How can a small protein cover exposed hydrophobic side chains when glutamates lie right beside them? Burying nonpolar groups is generally rewarding, but taking water away from a carboxylate is costly unless a polar partner replaces it. A helical minibinder of 94 residues faces this problem on its target, the general stress protein 17M-like domain-containing protein from Eubacteriales.

Target sequence: MAKKIKEIDTVEDLEKLIKKSHKKPVFIFKHDVAKQESEDVFQQYKDFIEENEEDIMSTVVYVREDMEVSDAVEELLEVNHDTPQIILVIEAEVAWDESGNGITTDQLLEVVSEFVGF

Starting binder sequence: SRRAFWEGAEASYFRILALLKEGRADEAEEVLESLLRRLTAFYLASGSEEMVKRFKMMLRYFKSKFRHKVEAMGLDQEDGRRLEGLVEEVYEAL

In silico complex, binder last:
Amino acid sequence: MAKKIKEIDTVEDLEKLIKKSHKKPVFIFKHDVAKQESEDVFQQYKDFIEENEEDIMSTVVYVREDMEVSDAVEELLEVNHDTPQIILVIEAEVAWDESGNGITTDQLLEVVSEFVGF
Amino acid sequence: SRRAFWEGAEASYFRILALLKEGRADEAEEVLESLLRRLTAFYLASGSEEMVKRFKMMLRYFKSKFRHKVEAMGLDQEDGRRLEGLVEEVYEAL
Repeated sequence: MAKKIKEIDTVEDLEKLIKKSHKKPVFIFKHDVAKQESEDVFQQYKDFIEENEEDIMSTVVYVREDMEVSDAVEELLEVNHDTPQIILVIEAEVAWDESGNGITTDQLLEVVSEFVGF
Repeated sequence: SRRAFWEGAEASYFRILALLKEGRADEAEEVLESLLRRLTAFYLASGSEEMVKRFKMMLRYFKSKFRHKVEAMGLDQEDGRRLEGLVEEVYEAL
């Protein structure tokens, strides 16, 4: 897995990503760069990506820059908008999601072990 | 630790696949029953409805992935269905 985060900046790319979740689990991080809380959690997400050994696609939506994509995430996956927010998508369904400053690297590693590691 | 728990669960899963490949379905079933008991204890320890829903989701994904793995490895389909049945029994009891 590349150690980079894929930016999703169009609704078309989001739709393709959701379809790809049938083959490979996908994380979508909703990030608000103007919020310190979101920056702190984004660092936890980056640390998770560096440590993770499972084959999962890691992505980000910058909600202020790409409001249309952020709205589409809410509509297509039927989740409430929040930032910071992370969403695990498997087979085009939300397997797990969490919001707020309680999101940690260890929590993300456990979630991956739970839903992906088998 | 939680890391050790999930490492143990993964090891059990790979042992189940290895046993099925060797035609040892009864032993694979015993390993799966033990794994399911440990998973049940883990998820239900808190008594929360949230953990029950999370467990149901995990079991559904496990069953789907296991079915695909049985097909991909060319394992005996009846053995696969037998073991899927145990997973379904736990799911239905939740």

The site spans a target helix (L109 to V116), the tail after it (G117 and F118), and a neighboring stretch of strands and loop (I90 to W96). All structures and outcomes here are computed predictions of the interface, untested by experiment. Each mutant is compared with the parent sequence, meaning the best design up to that point.

## Mutant 1: W6S

What happens when W6S puts a small polar residue in the binder's first helix? The mutant is predicted to bind worse. W6 rests against target S113, E114 and F118, whereas the serine version cannot be placed reliably. Serine is probably too small to cover that surface, and W6 stays.

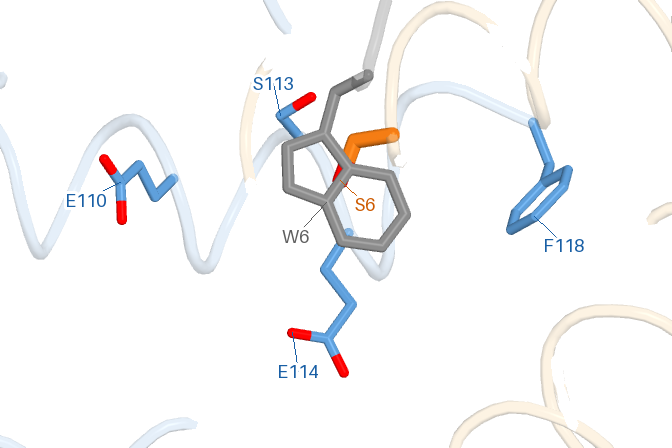
W6S near target E110, S113, E114 and F118, with the old side chain gray, the new one orange and target residues blue. In every panel, a dashed line is a polar contact in that particular model; the text follows the consensus of the predictions, so the two can differ.

## Mutant 2: R2M and R54Y

How does the binder fare with R2M in helix 1 and R54Y in helix 3? It comes out far behind in the prediction. In the parent sequence, R2 forms a salt bridge with target E110, and R54 with target E114. Neither replacement is charged, and the mutant's pose is uncertain. Lost charge pairing is a plausible cause, though neither change can be blamed alone.

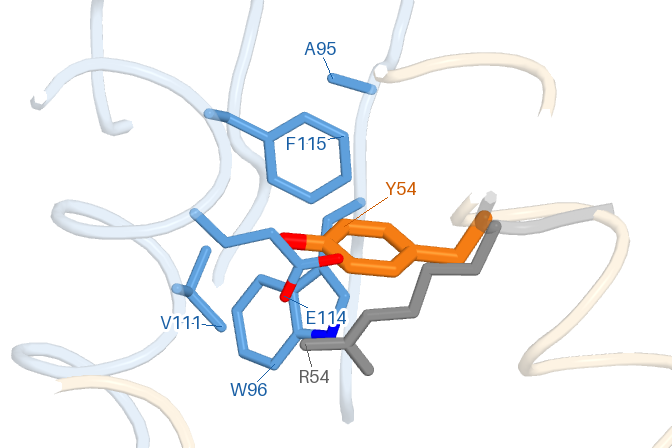
R54Y, overlaid on the parent's pose, near target A95, W96, V111, E114 and F115.

## Mutant 3: R54G

What if R54G alone removes that helix 3 side chain? This mutant is expected to be a weaker binder. R54 both lies against target E114 and pairs with its charge, while the glycine version has no dependable placement. Glycine can do neither job and may also loosen the helix.

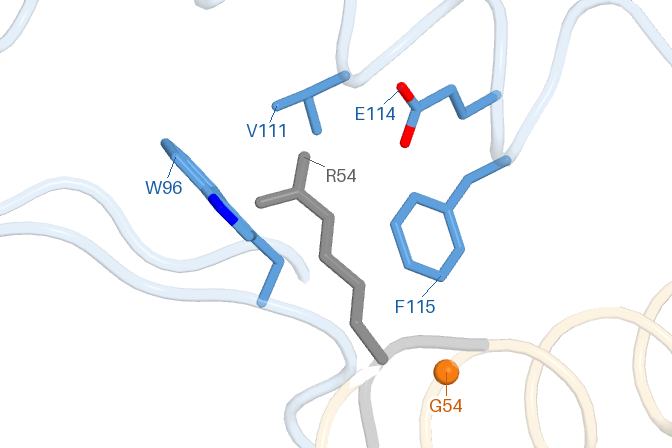
R54G beside target W96, V111, E114 and F115.

## Mutant 4: M57Y

Does M57Y, in helix 3, help or hurt? The change is computed to be unfavorable. M57 touches target A95 and F115, and the model cannot position the tyrosine version with confidence. A flexible methionine may fit this nonpolar spot more easily than a rigid ring.

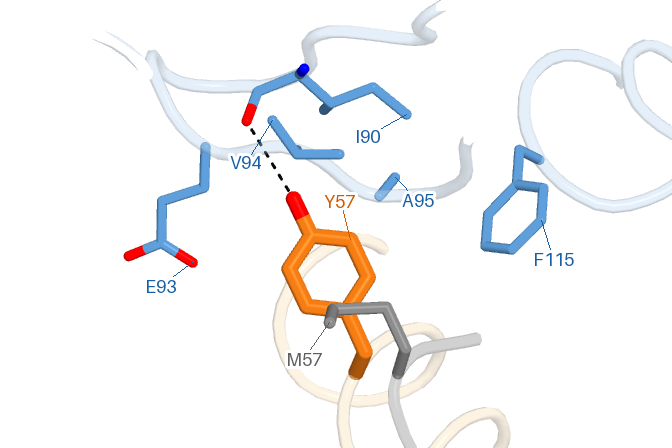
M57Y beside target I90, E93, V94, A95 and F115.

## Mutant 5: R54K and R60M

What follows from pairing R54K with R60M in helix 3? The mutant is predicted to bind far more weakly. Binder R54 and R60 form salt bridges with target E114 and E93 respectively, and no trustworthy pose emerges without them. Lysine keeps the charge with less reach, and methionine drops it; either or both could matter.

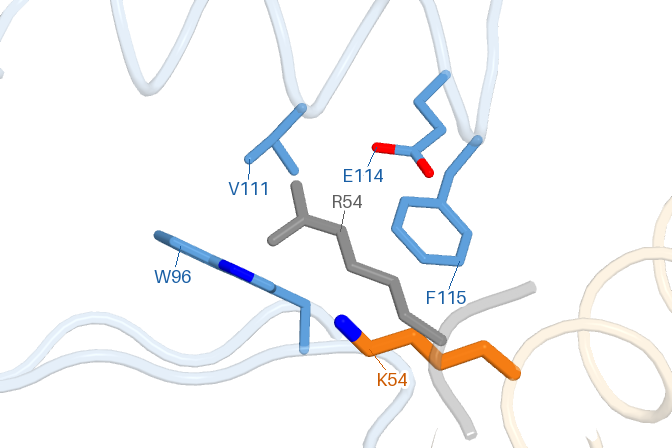
R54K near target W96, V111, E114 and F115.

## Mutant 6: Y61I

How does Y61I, trading a ring for a branched chain in helix 3, compare? It comes out ahead in the prediction and enters the parent sequence. I61 meets target I90, A95 and F115, just as tyrosine does. Elsewhere, binder R3 loses its salt bridge to target E51, and binder M57 loses touch with target F115. These contacts do not explain the gain, though a compact nonpolar residue may suit the patch.

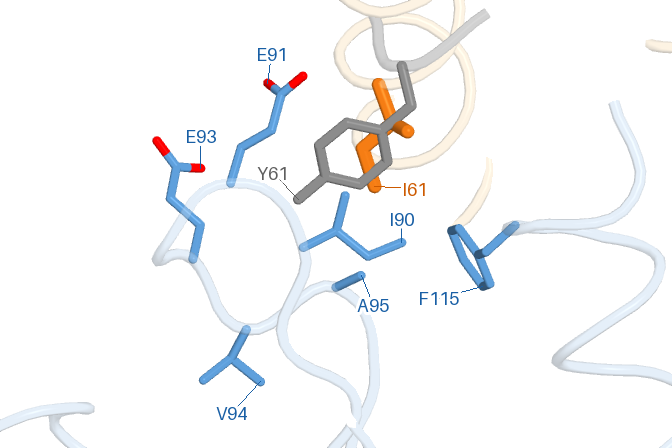
Y61I among target I90, E91, A95 and F115.

## Mutant 7: R54H

What does R54H do to this new parent sequence? The result is expected to be a much weaker binder. Arginine pairs with target E114, but the histidine version's placement is unclear. Histidine is shorter and mostly uncharged at neutral pH, so it is probably a poor partner for glutamate.

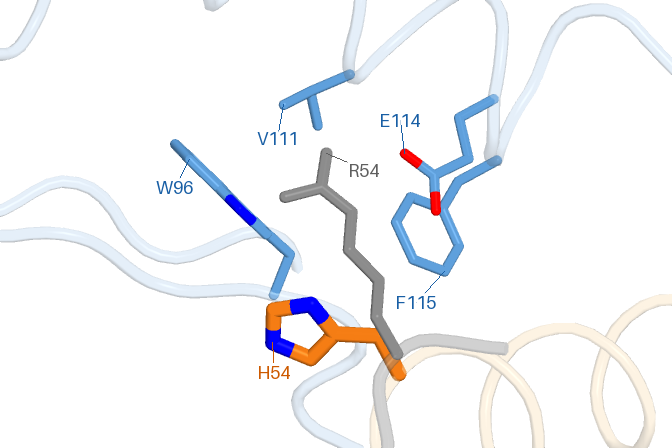
R54H alongside target W96, V111, E114 and F115.

## Mutant 8: K65L

Which way does K65L, farther along helix 3, move the design? The mutant is predicted to bind worse. K65 hydrogen-bonds to the backbone of target F115 and F118. Leucine instead leans on target I90 and E91, and binder E10 loses contact with target F118. The new packing apparently fails to repay the lost hydrogen bonds, so K65 stays.

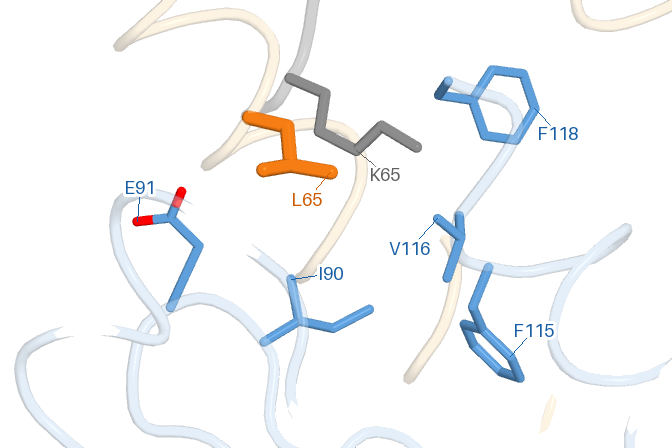
K65L with target I90, E91, F115, V116 and F118.

## Mutant 9: E10N

What is the effect of E10N, which puts a neutral amide in helix 1? It is computed to be favorable and is carried forward. Binder E10 touches target F118 but sits near the negative charge of target E54, while N10 settles against target G117. Relief of that repulsion is a likely reason.

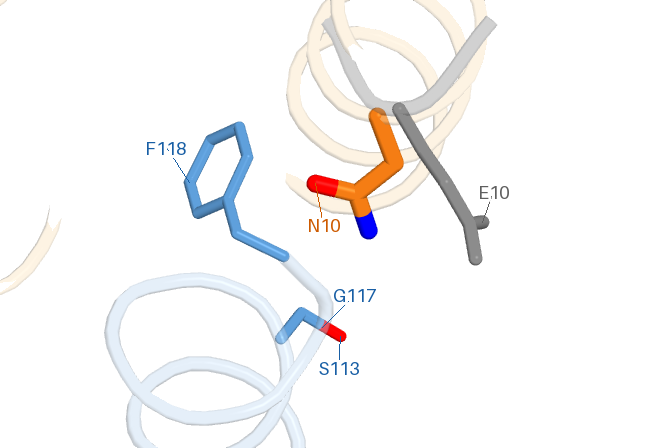
E10N near target S113, G117 and F118.

## Mutant 10: R54G and F62Y

Where do R54G and F62Y together leave the binder? It comes out far behind in the prediction. In the parent's third helix, R54 pairs with target E114 and touches F115, while binder F62 meets target F118. The mutant has no reliable pose. R54G is unfavorable alone in an earlier background, so it probably contributes; the share of F62Y is unknown.

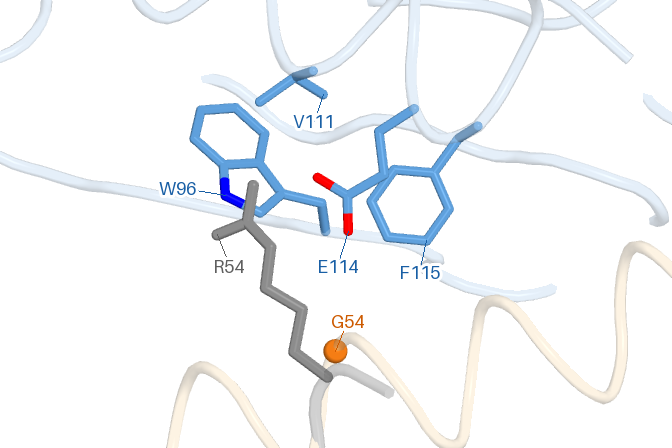
R54G, superimposed on the parent's pose, near target W96, V111, E114 and F115.

## Mutant 11: F62I

What about F62I by itself? This mutant is predicted to bind more weakly. F62 packs against target F118, which isoleucine only grazes. Binder M58 gains contact with target E114 and F118, but that seems not to replace the meeting of aromatic rings. F62 is retained.

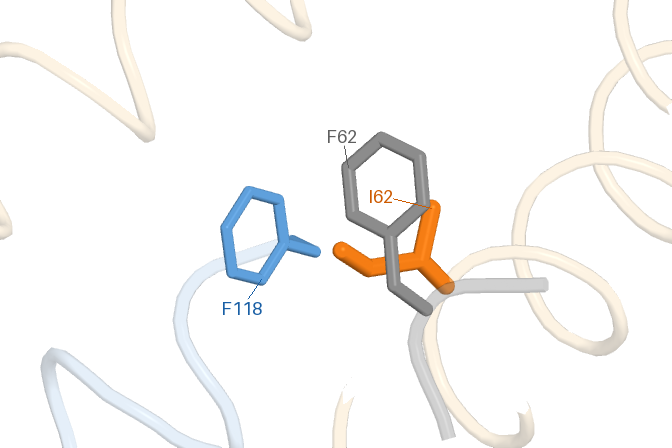
F62I next to target F118.

## Mutant 12: N10L

How does N10L, a nonpolar option in helix 1, perform? It is computed to be unfavorable, so N10 stays. Asparagine touches target G117, and leucine reaches both G117 and F118, so the contacts alone do not account for the result. A neutral polar group may be better suited to the nearby target backbone.

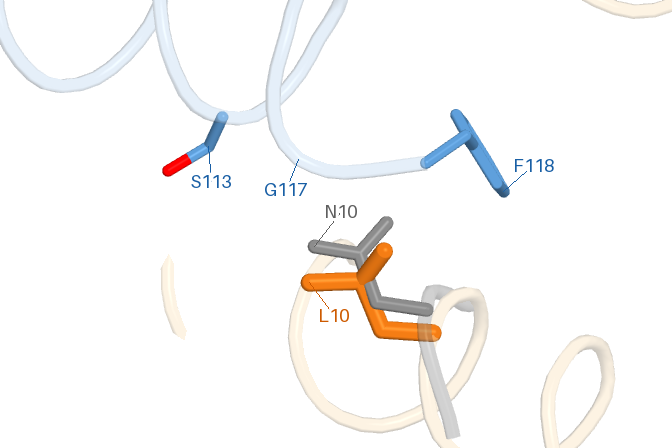
N10L beside target S113, G117 and F118.

## Mutant 13: W6F

What comes of W6F, a smaller aromatic in helix 1? The mutant is predicted to bind far more tightly and becomes the parent sequence. F6 keeps tryptophan's contacts with target S113 and E114 but gives up F118. Binder F14 and I61 now reach target F118, and binder N10 hydrogen-bonds to the backbone of target S113. The smaller ring may let the surrounding interface fit more closely, while still covering surface that serine cannot.

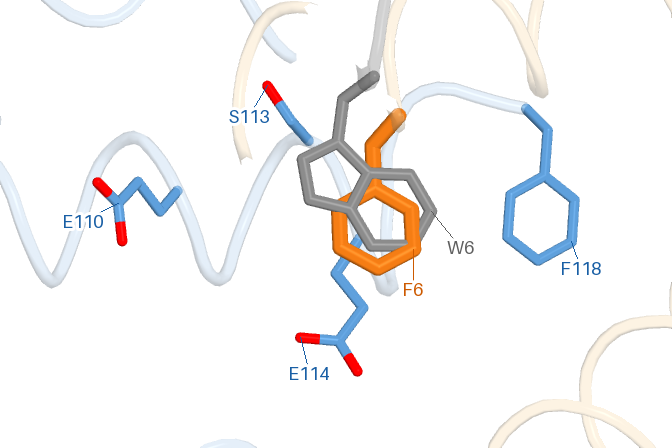
W6F near target E110, S113, E114 and F118.

## Mutant 14: Y13F

Does Y13F, removing a hydroxyl from helix 1, make a difference? It comes out about level in the prediction, and the parent sequence keeps Y13. Either ring lies against target F118, suggesting that the hydroxyl adds little.

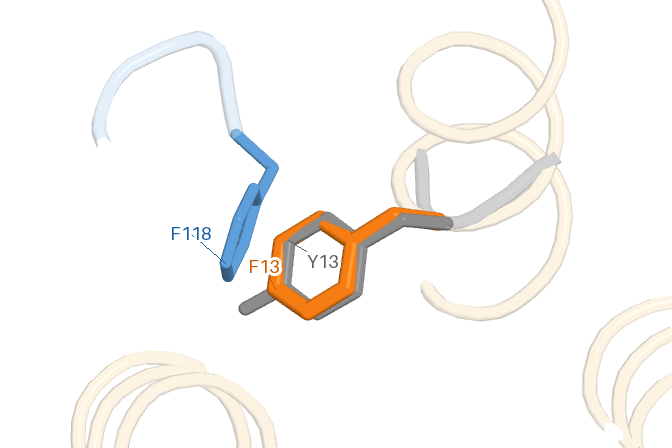
Y13F beside target F118.

## Mutant 15: M58Y and R60K

How do M58Y and R60K fare together in helix 3? The mutant is expected to be a stronger binder, and both changes are kept. M58 touches target F115, whereas Y58 spreads across E114, F115 and F118. Binder K60 preserves the salt bridge with target E93, and binder R2 gains packing against target E110. The broader reach of tyrosine may explain the gain, but neither change is tested alone.

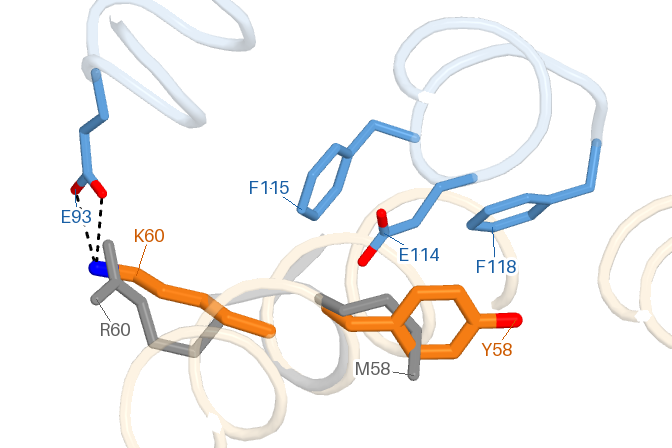
M58Y and R60K with target E93, E114, F115 and F118.

## Mutant 16: Y13I and M57Y

What results from Y13I in helix 1 combined with M57Y in helix 3? The mutant is predicted to bind much worse, and neither change is kept. I13 still touches target F118, and Y57 adds target F115 to methionine's contact with A95. Binder K69 also gains target F118. However, binder N10 loses its hydrogen bond to the target's G117 backbone, while binder Y58 and I61 part from target F118 and F115 respectively. The pair seems to disturb neighboring contacts, and the separate effect of Y13I is unknown.

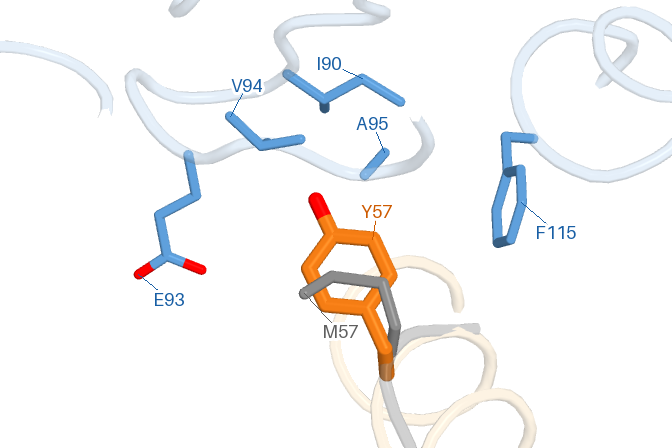
M57Y among target I90, E93, V94, A95 and F115.

## What this target wants

The best design of the series is mutant 15, carrying W6F, E10N, M58Y, R60K and Y61I. It is predicted to bind far better than the start, and its interface is modelled with confidence.

Final binder sequence: SRRAFFEGANASYFRILALLKEGRADEAEEVLESLLRRLTAFYLASGSEEMVKRFKMYLKIFKSKFRHKVEAMGLDQEDGRRLEGLVEEVYEAL

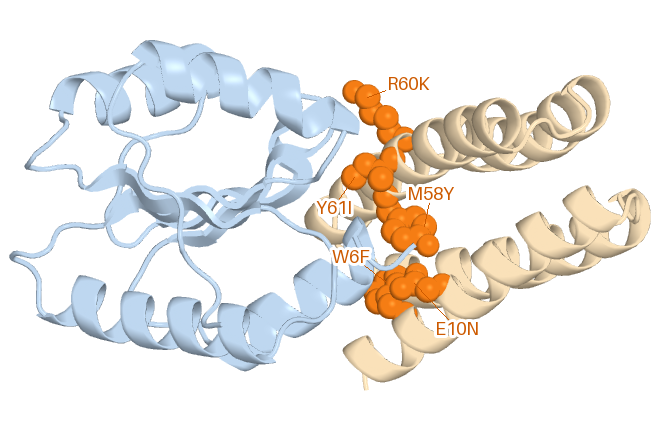
The whole final complex, with the target pale blue, the binder pale orange and side chains that differ from the start as orange spheres.

The predictions favor aromatic residues around the end of the target helix and its tail. Binder Y13, F14, Y58 and F62 gather around target F118, with phenylalanine serving about equally at position 13. At binder position 6, phenylalanine is preferred to tryptophan, and tryptophan to serine. Toward target I90 and A95, the nonaromatic binder residues I61 and M57 are favored over tyrosine.

Around this core, the predictions favor polar partners: binder R54 for target E114, a positive residue at binder position 60 for target E93, and binder N10 and K65 for the target backbone. They argue against glutamate or leucine at binder position 10, isoleucine at 62 and leucine at 65. Most consistently, they favor keeping R54, since every mutant that replaces it, alone or in a pair, is predicted to bind more weakly.